Changing a nanobody against an ABC transporter subunit

The target is the ATP-binding component of an ABC superfamily cobalamin/Fe3+-siderophore transporter from Gammaproteobacteria.

Target sequence: MKNGELRVQQLLYGHDSPLFEAMDFHCQRGEIWAVLGRNGLGKSTLLDTLTGFLKPLGGSIEQQGGVGIVAQHSHLPFPYLVSDVVLMGRAQHVRLFSQPGRKDKQAVIDALEQLNIAHLAACTFSSLSGGQQQLVMIARALVTACQTLLLDEPCAALDLANQQVVLQLISDLAHRQQCGIIFTTHDPVHALQVATHTLLLLPEGKWLAGATDSIVTEENMQQAYGLALRKFRVENYATPFIAPLFMINQVPKSQR

Starting nanobody, numbered sequentially: EVQLVESGGGVVQPGRSLRLSCAASGFPISNYQTHWVRQAPGKGLEWIGNINYEGTTNYNPSLKSLVTISRDDSTNTLYLQMNSLRAEDTAIYYCARIYGFGPGGLGGLDSSSWGKGTLVTVSS

Folding the sequences together gives this model.
Amino acid sequence: MKNGELRVQQLLYGHDSPLFEAMDFHCQRGEIWAVLGRNGLGKSTLLDTLTGFLKPLGGSIEQQGGVGIVAQHSHLPFPYLVSDVVLMGRAQHVRLFSQPGRKDKQAVIDALEQLNIAHLAACTFSSLSGGQQQLVMIARALVTACQTLLLDEPCAALDLANQQVVLQLISDLAHRQQCGIIFTTHDPVHALQVATHTLLLLPEGKWLAGATDSIVTEENMQQAYGLALRKFRVENYATPFIAPLFMINQVPKSQR
Amino acid sequence: EVQLVESGGGVVQPGRSLRLSCAASGFPISNYQTHWVRQAPGKGLEWIGNINYEGTTNYNPSLKSLVTISRDDSTNTLYLQMNSLRAEDTAIYYCARIYGFGPGGLGGLDSSSWGKGTLVTVSS
Repeated sequence: MKNGELRVQQLLYGHDSPLFEAMDFHCQRGEIWAVLGRNGLGKSTLLDTLTGFLKPLGGSIEQQGGVGIVAQHSHLPFPYLVSDVVLMGRAQHVRLFSQPGRKDKQAVIDALEQLNIAHLAACTFSSLSGGQQQLVMIARALVTACQTLLLDEPCAALDLANQQVVLQLISDLAHRQQCGIIFTTHDPVHALQVATHTLLLLPEGKWLAGATDSIVTEENMQQAYGLALRKFRVENYATPFIAPLFMINQVPKSQR
Repeated sequence: EVQLVESGGGVVQPGRSLRLSCAASGFPISNYQTHWVRQAPGKGLEWIGNINYEGTTNYNPSLKSLVTISRDDSTNTLYLQMNSLRAEDTAIYYCARIYGFGPGGLGGLDSSSWGKGTLVTVSS
């Protein structure tokens, strides 16, 4: 197994009993895996298991080259400055609680600028909105330079402009820096935009894995979400989209 | 409800030993990676070590010869044994269920559960 790869074989995960049938997939360097499914199916629990935070119920997880994680909820027990939170991602380049060097401080500045939050550097992390906190935690992951990055709902709580920034960053990390990326989302458009592969979590403990275009289909989305979606192309745009067909019943005028 | 409660702190003379306890509730500690972390006055957080779900321990290299982490699954309790205490070991000691305080640094402080801490003062 090469550095920057994460292989899962016959994985059973959950808190008390398996959430899914035995699961197999392999995230290679430069690949972007979307873990797609409805909220509550265990997307976060999968990431907890892949990082070694939570004990697997069975199977094996093989990983080399270090794993970074951006969790969905960011609660720090201390009043750290934003710049200090991001600097924590440099720990492998600075002895724990030692003074950082000029390179480490520059990396923090660069990451904050890349995410358009440099103006927050001197703010207390706990004073930020949830979306701002998410961007700070992503900046921290940027400065780690790890070869495998796991992101739990990285676009949640973000407006569309910031989602664009994050999705572009995910693409750049995989394609330019050859990181392996695994991110969770409930939005199949995110998978279509940036993921090379998709792990689709389905009801009743079923799952599918493969190339994103083969997994994110109208049929599979109907099975996953219990509602019709339409996959389509926009003129002069390279990637397909998919959108829900919400059933909004109108009161007929004759009955009003 | 996830809770972690540290105990066993107090004033202790240099050269002595002290064992801290962390009572966990709301989750089985045998299924998670749990950690000890400390904060000396005027300093940032210092990772002491962890114990994973298989019982394997990892330590901050600067503290490895001075500390031992253990776990009792039947009482859902984490322990930190500290030996040959020095004035510089004066700190608030926390137990935590956190990401990223294992080998390789400080990632993953988010989504963690922390205790309130127990103060250890080493003085003559």

All structures and outcomes here are computed rather than measured, with each change judged by how a structure prediction model rates the interface.

Problem 1. In CDR1, the binder's N31 makes a backbone hydrogen bond with target K55. In CDR3, G108 grazes target I69 and R140, and S112 has no lasting contact. What does N31L/G108E/S112Y do?

Solution. Predicted affinity falls, and the binder cannot be placed reliably. The larger side chains may crowd the interface, but their effects cannot be separated.

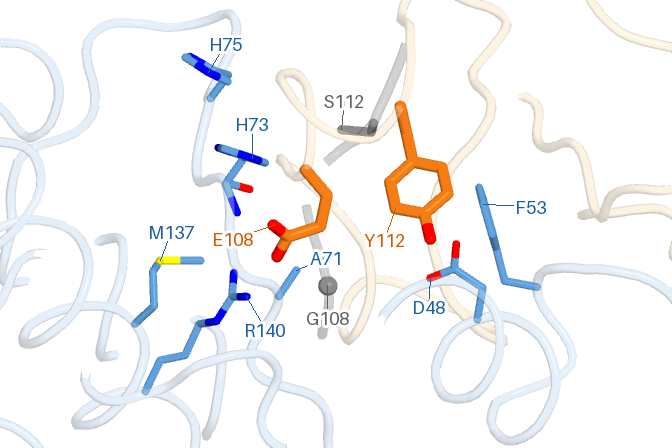
G108E and S112Y overlaid on the earlier pose near target H73 and R140, with old side chains gray, new ones orange and target residues blue. These views use one predicted model apiece and draw its polar contacts as dashes; some don't hold up in repeat predictions, and the text doesn't count them.

Problem 2. In CDR3, L109 rests against target L76, D110 forms a salt bridge with target R140, and S111 brushes target H75. How does L109F/D110L/S111G fare?

Solution. Predicted affinity is lower than for the start, and the binding position becomes uncertain. Losing the charge pair is one possible cause.

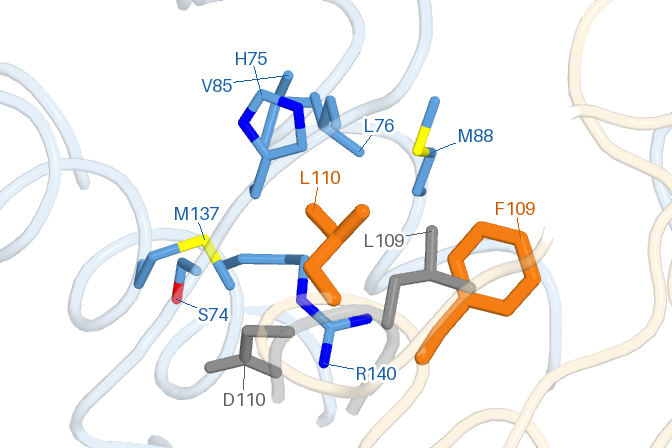
D110L and L109F beside target L76, M88 and R140.

Problem 3. CDR1's Y32 hydrogen-bonds to target H15 and touches F53 and L54. CDR2's Y53 covers target G52 and L54 through P56. CDR3's Y99 hydrogen-bonds to target D48 and meets T51, F53, I69 and A71. What follows from Y32F/Y53W/Y99W?

Solution. The predicted effect is negative, with no dependable structure. The rings stay aromatic, so the lost hydroxyls or tryptophan's extra bulk may be responsible.

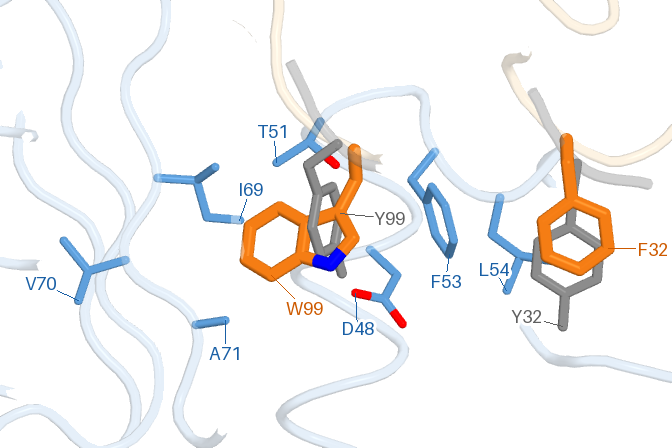
Y99W and Y32F with target D48, F53 and L54.

Problem 4. What happens with D110L alone, which replaces the binder's salt-bridge partner for target R140?

Solution. Predicted affinity falls, and placement is unreliable. This change is sufficient for the loss, perhaps because leucine puts a branched, wholly nonpolar side chain beside a positive charge.

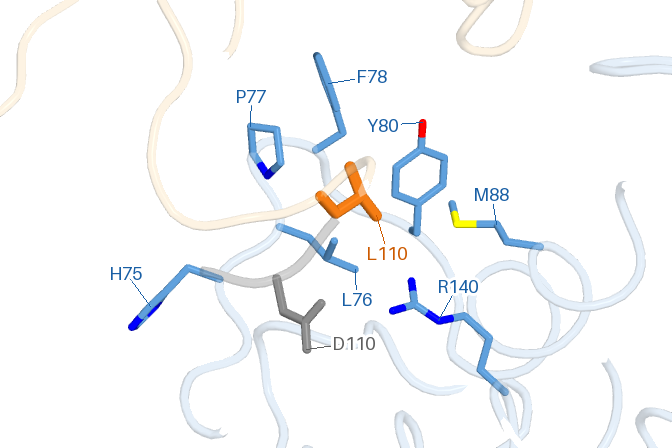
D110L overlaid on the earlier pose, with target L76, M88 and R140.

Problem 5. Binder G108 lightly touches target I69 and R140. How does G108K compare with the start?

Solution. Predicted affinity is lower, and no clear arrangement emerges. Lysine could be repelled by target R140, but the design with glutamate here also lost, so limited room or a need for glycine's flexibility may explain both.

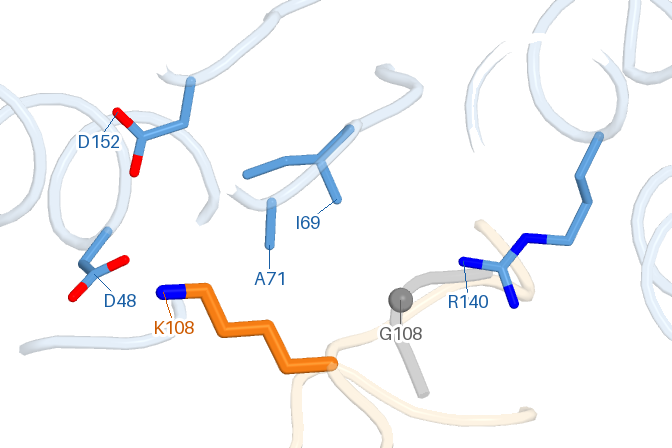
G108K overlaid on the earlier pose near target D48, I69 and R140.

Problem 6. I98, in CDR3, only just reaches target F53. What is the effect of I98W?

Solution. The predicted effect is negative, leaving no trustworthy contacts to inspect. Tryptophan's double ring may be too large for this position.

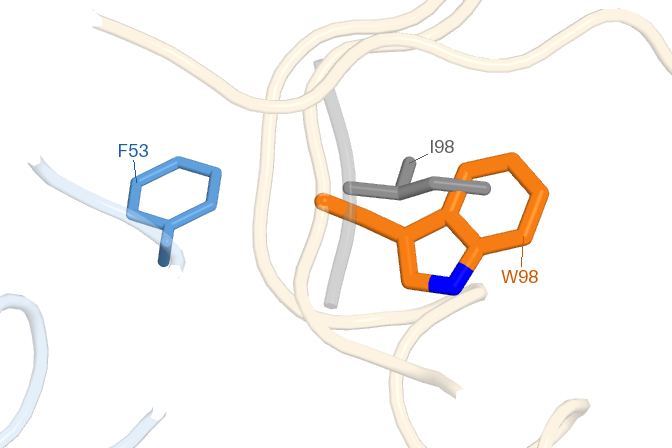
I98W next to target F53.

Problem 7. Binder Y32 contacts target H15, F53 and L54, while binder D110 pairs with target R140 and S111 skims target H75. What does Y32R/D110S/S111R do?

Solution. Predicted affinity falls, and the complex is poorly defined. The design gives up an aromatic contact and a salt bridge while adding positive charge, any of which could matter.

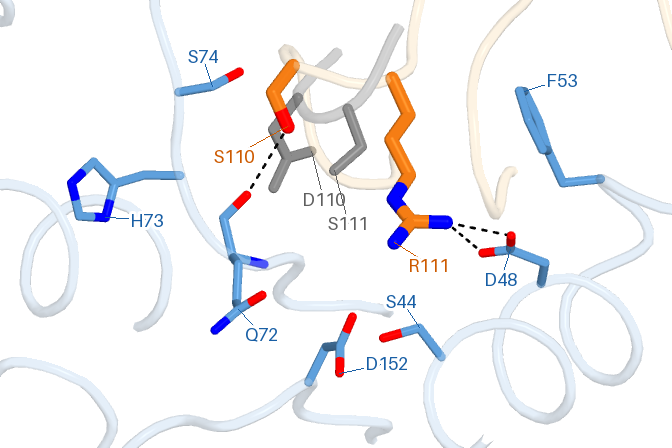
D110S and S111R with target D48, H73 and S74.

Problem 8. Binder Y32 lies against target F53 and L54 and bonds to H15. In CDR3, G107 grazes target R140, and S112 has no regular partner. How does Y32G/G107Y/S112D fare?

Solution. Predicted affinity is lower, with no convincing placement, so the start remains the running best. Every design replacing Y32 has lost, which suggests its contacts matter, though it was never changed alone.

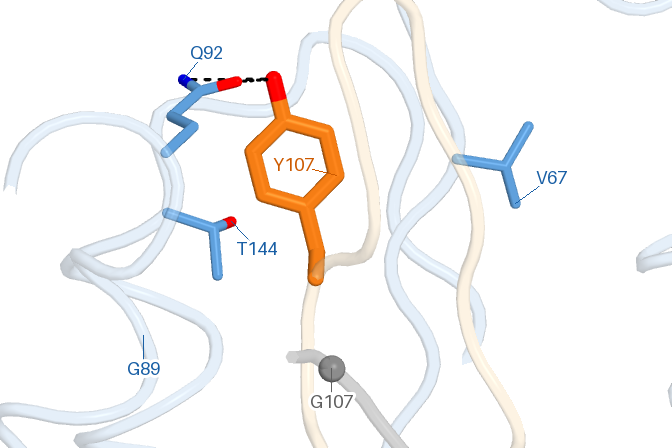
G107Y among target V67, G89, Q92 and T144.

Problem 9. Binder I98 makes a glancing contact with target F53. What comes of I98L?

Solution. Predicted affinity rises, and this design becomes the running best. L98 touches target F53 just as lightly, so the contacts do not explain the gain. Moving the side chain's branch away from the backbone may suit the loop's shape.

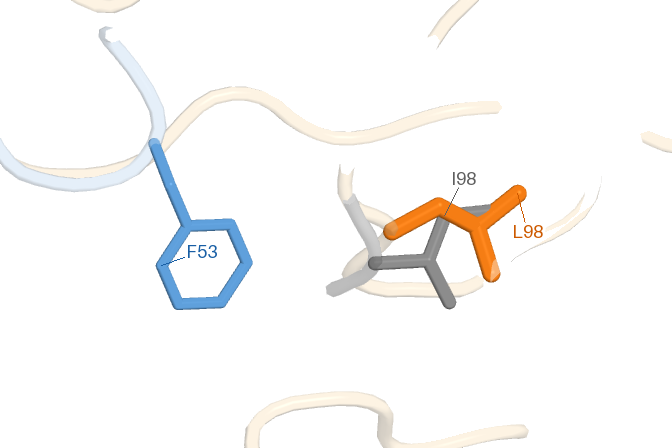
I98L beside target F53.

Problem 10. In the running best, CDR1's Q33 shares a backbone hydrogen bond with target F53, while binder G107 and S111 lack stable contacts. What does Q33L/G107A/S111G do?

Solution. Predicted affinity is higher, and all three changes carry forward. L33 keeps the backbone bond and adds nonpolar contact with target F53. The A107 backbone bonds to target R140, and G111 bonds backbone to backbone with target H73. Better cover of the ring and a closer-fitting CDR3 may both contribute.

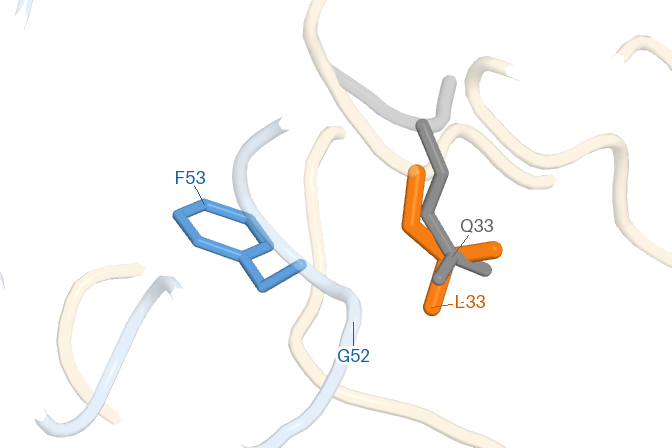
Q33L with target G52 and F53.

Problem 11. CDR2's N58 has no lasting contact, and CDR3's G105 brushes target Q92. Binder D110 now bonds to the target's A71 backbone, touches A71 and M137, and pairs with R140. How does N58D/G105A/D110G fare?

Solution. Predicted affinity falls sharply. G110 gains a backbone bond with target H73, but the binder shifts, its L109 leaves target M88, and neither D58 nor A105 holds a contact. Losing the aspartate's interactions while restricting the loop at 105 may unseat CDR3.

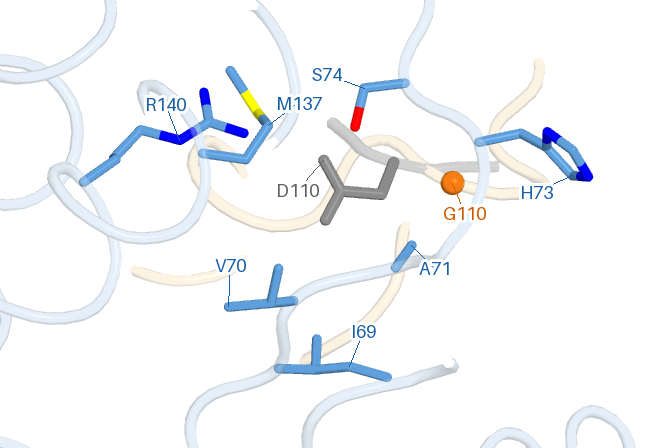
D110G with target A71, H73, M137 and R140.

Problem 12. CDR3's F101 has no consistent partner, L109 nestles against target L76, M88 and R140, and binder D110 engages target A71, M137 and R140. What about F101S/L109F/D110Y?

Solution. Predicted affinity is essentially unchanged, and the running best stays. S101 skims target V67, F109 only grazes target R140, and Y110 lies against that arginine. An aromatic ring beside a positive charge may partly replace the salt bridge.

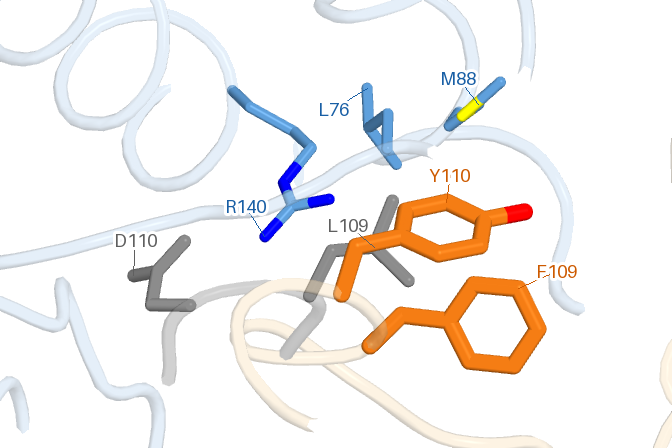
D110Y and L109F near target L76, M88 and R140, with the old binder overlaid on the new pose.

Problem 13. Binder N58 makes no sustained contact with the target. What does N58D do alone?

Solution. The predicted effect is about neutral, and the change is dropped. D58 still has no regular partner, although framework E46 now meets target L96. N58D by itself is therefore unlikely to explain the large fall in design 11.

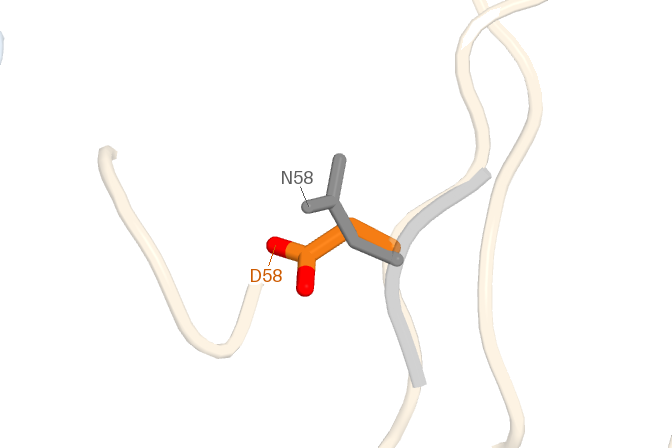
N58D, with no target residue near enough to draw.

Problem 14. Binder L98 grazes target F53, binder F101 lacks a stable contact, and D110 holds target A71, M137 and R140. What results from L98F/F101S/D110G?

Solution. Predicted affinity rises, giving a new running best. The new residues make only light contacts: F98 with target F53, S101 with target V67 and Q92, and G110 with target H73, H75 and L76. Elsewhere, binder L106 gains contact with target M88, and the L109 backbone bonds to target R140, suggesting that the loop settles better. D110G also appeared in design 11, so the accompanying changes seem to decide the outcome.

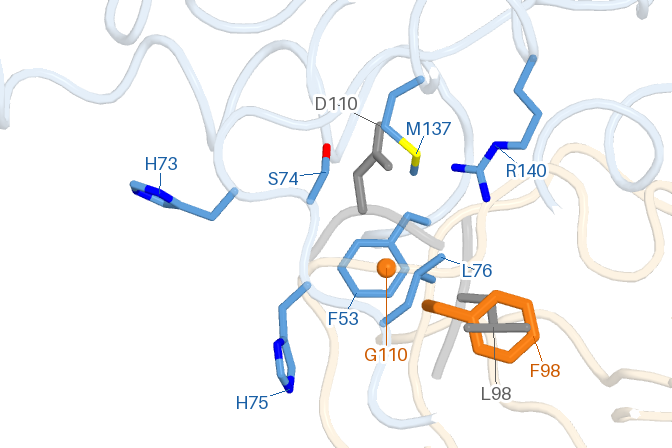
D110G and L98F with target F53, H73, L76 and R140.

Problem 15. In CDR3, G104 brushes target A91 and Q92. Binder A107 and L109 bond through their backbones to target R140, and L109 also touches target L76 and M88. What does G104D/A107Y/L109G do?

Solution. Predicted affinity is lower. Y107 keeps its backbone bond and reaches target Y80 and M88, and binder P103 meets target A91, but D104 and G109 make only faint contacts. The binder shifts, parting its L45 from target Y80, its L106 from M88 and its G111 from H73. Removing the leucine anchor may outweigh the gains, though that change is not isolated.

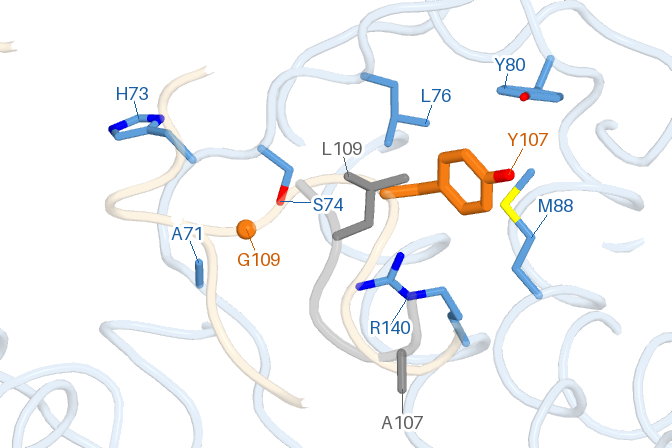
A107Y and L109G near target L76, Y80, M88 and R140, with the old binder overlaid on the new pose.

The overall best is design 14, which carries Q33L/I98F/F101S/G107A/D110G/S111G and has far higher predicted affinity than the start, with a confidently modelled interface.

Final sequence: EVQLVESGGGVVQPGRSLRLSCAASGFPISNYLTHWVRQAPGKGLEWIGNINYEGTTNYNPSLKSLVTISRDDSTNTLYLQMNSLRAEDTAIYYCARFYGSGPGGLAGLGGSSWGKGTLVTVSS

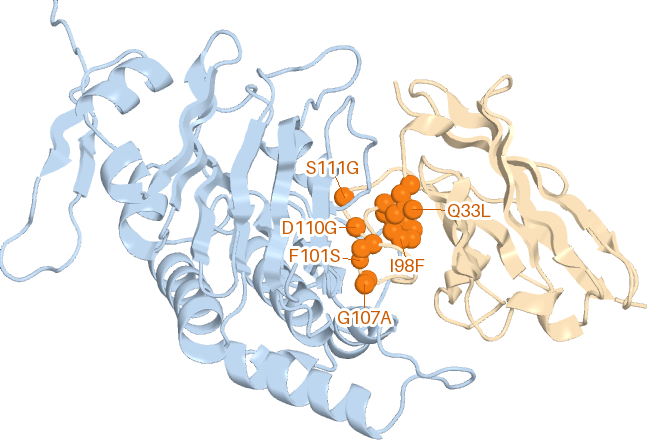
The whole final complex, with the target pale blue, the binder pale orange and side chains that differ from the start as orange spheres.

The predictions favor aromatic and nonpolar cover of the target's G52 to P56 stretch, supplied by binder Y32, L33, Y53 and Y99, with R97 also against target F53. Binder Y32 and Y99 add hydrogen bonds to target H15 and D48, while binder positions 31 and 33 bond through the backbone. On the framework, L45, Y94 and W114 offer hydrophobic surfaces to target F78, joined by binder Q39.

In CDR3, they favor leucines at 106 and 109 against target M88, and small residues at 107, 108, 110 and 111, which probably let the backbone approach target R140 and H73. The salt bridge from 110 is dispensable in some settings. Position 98 benefits from leucine and accepts phenylalanine alongside other changes.

In the starting design, the predictions argue against tryptophan at 98, lysine at 108 and leucine at 110. With less certainty, because the changes came in groups, they also discourage replacing the binder's contact tyrosines, enlarging G104 or G105, or stripping the side chain from L109.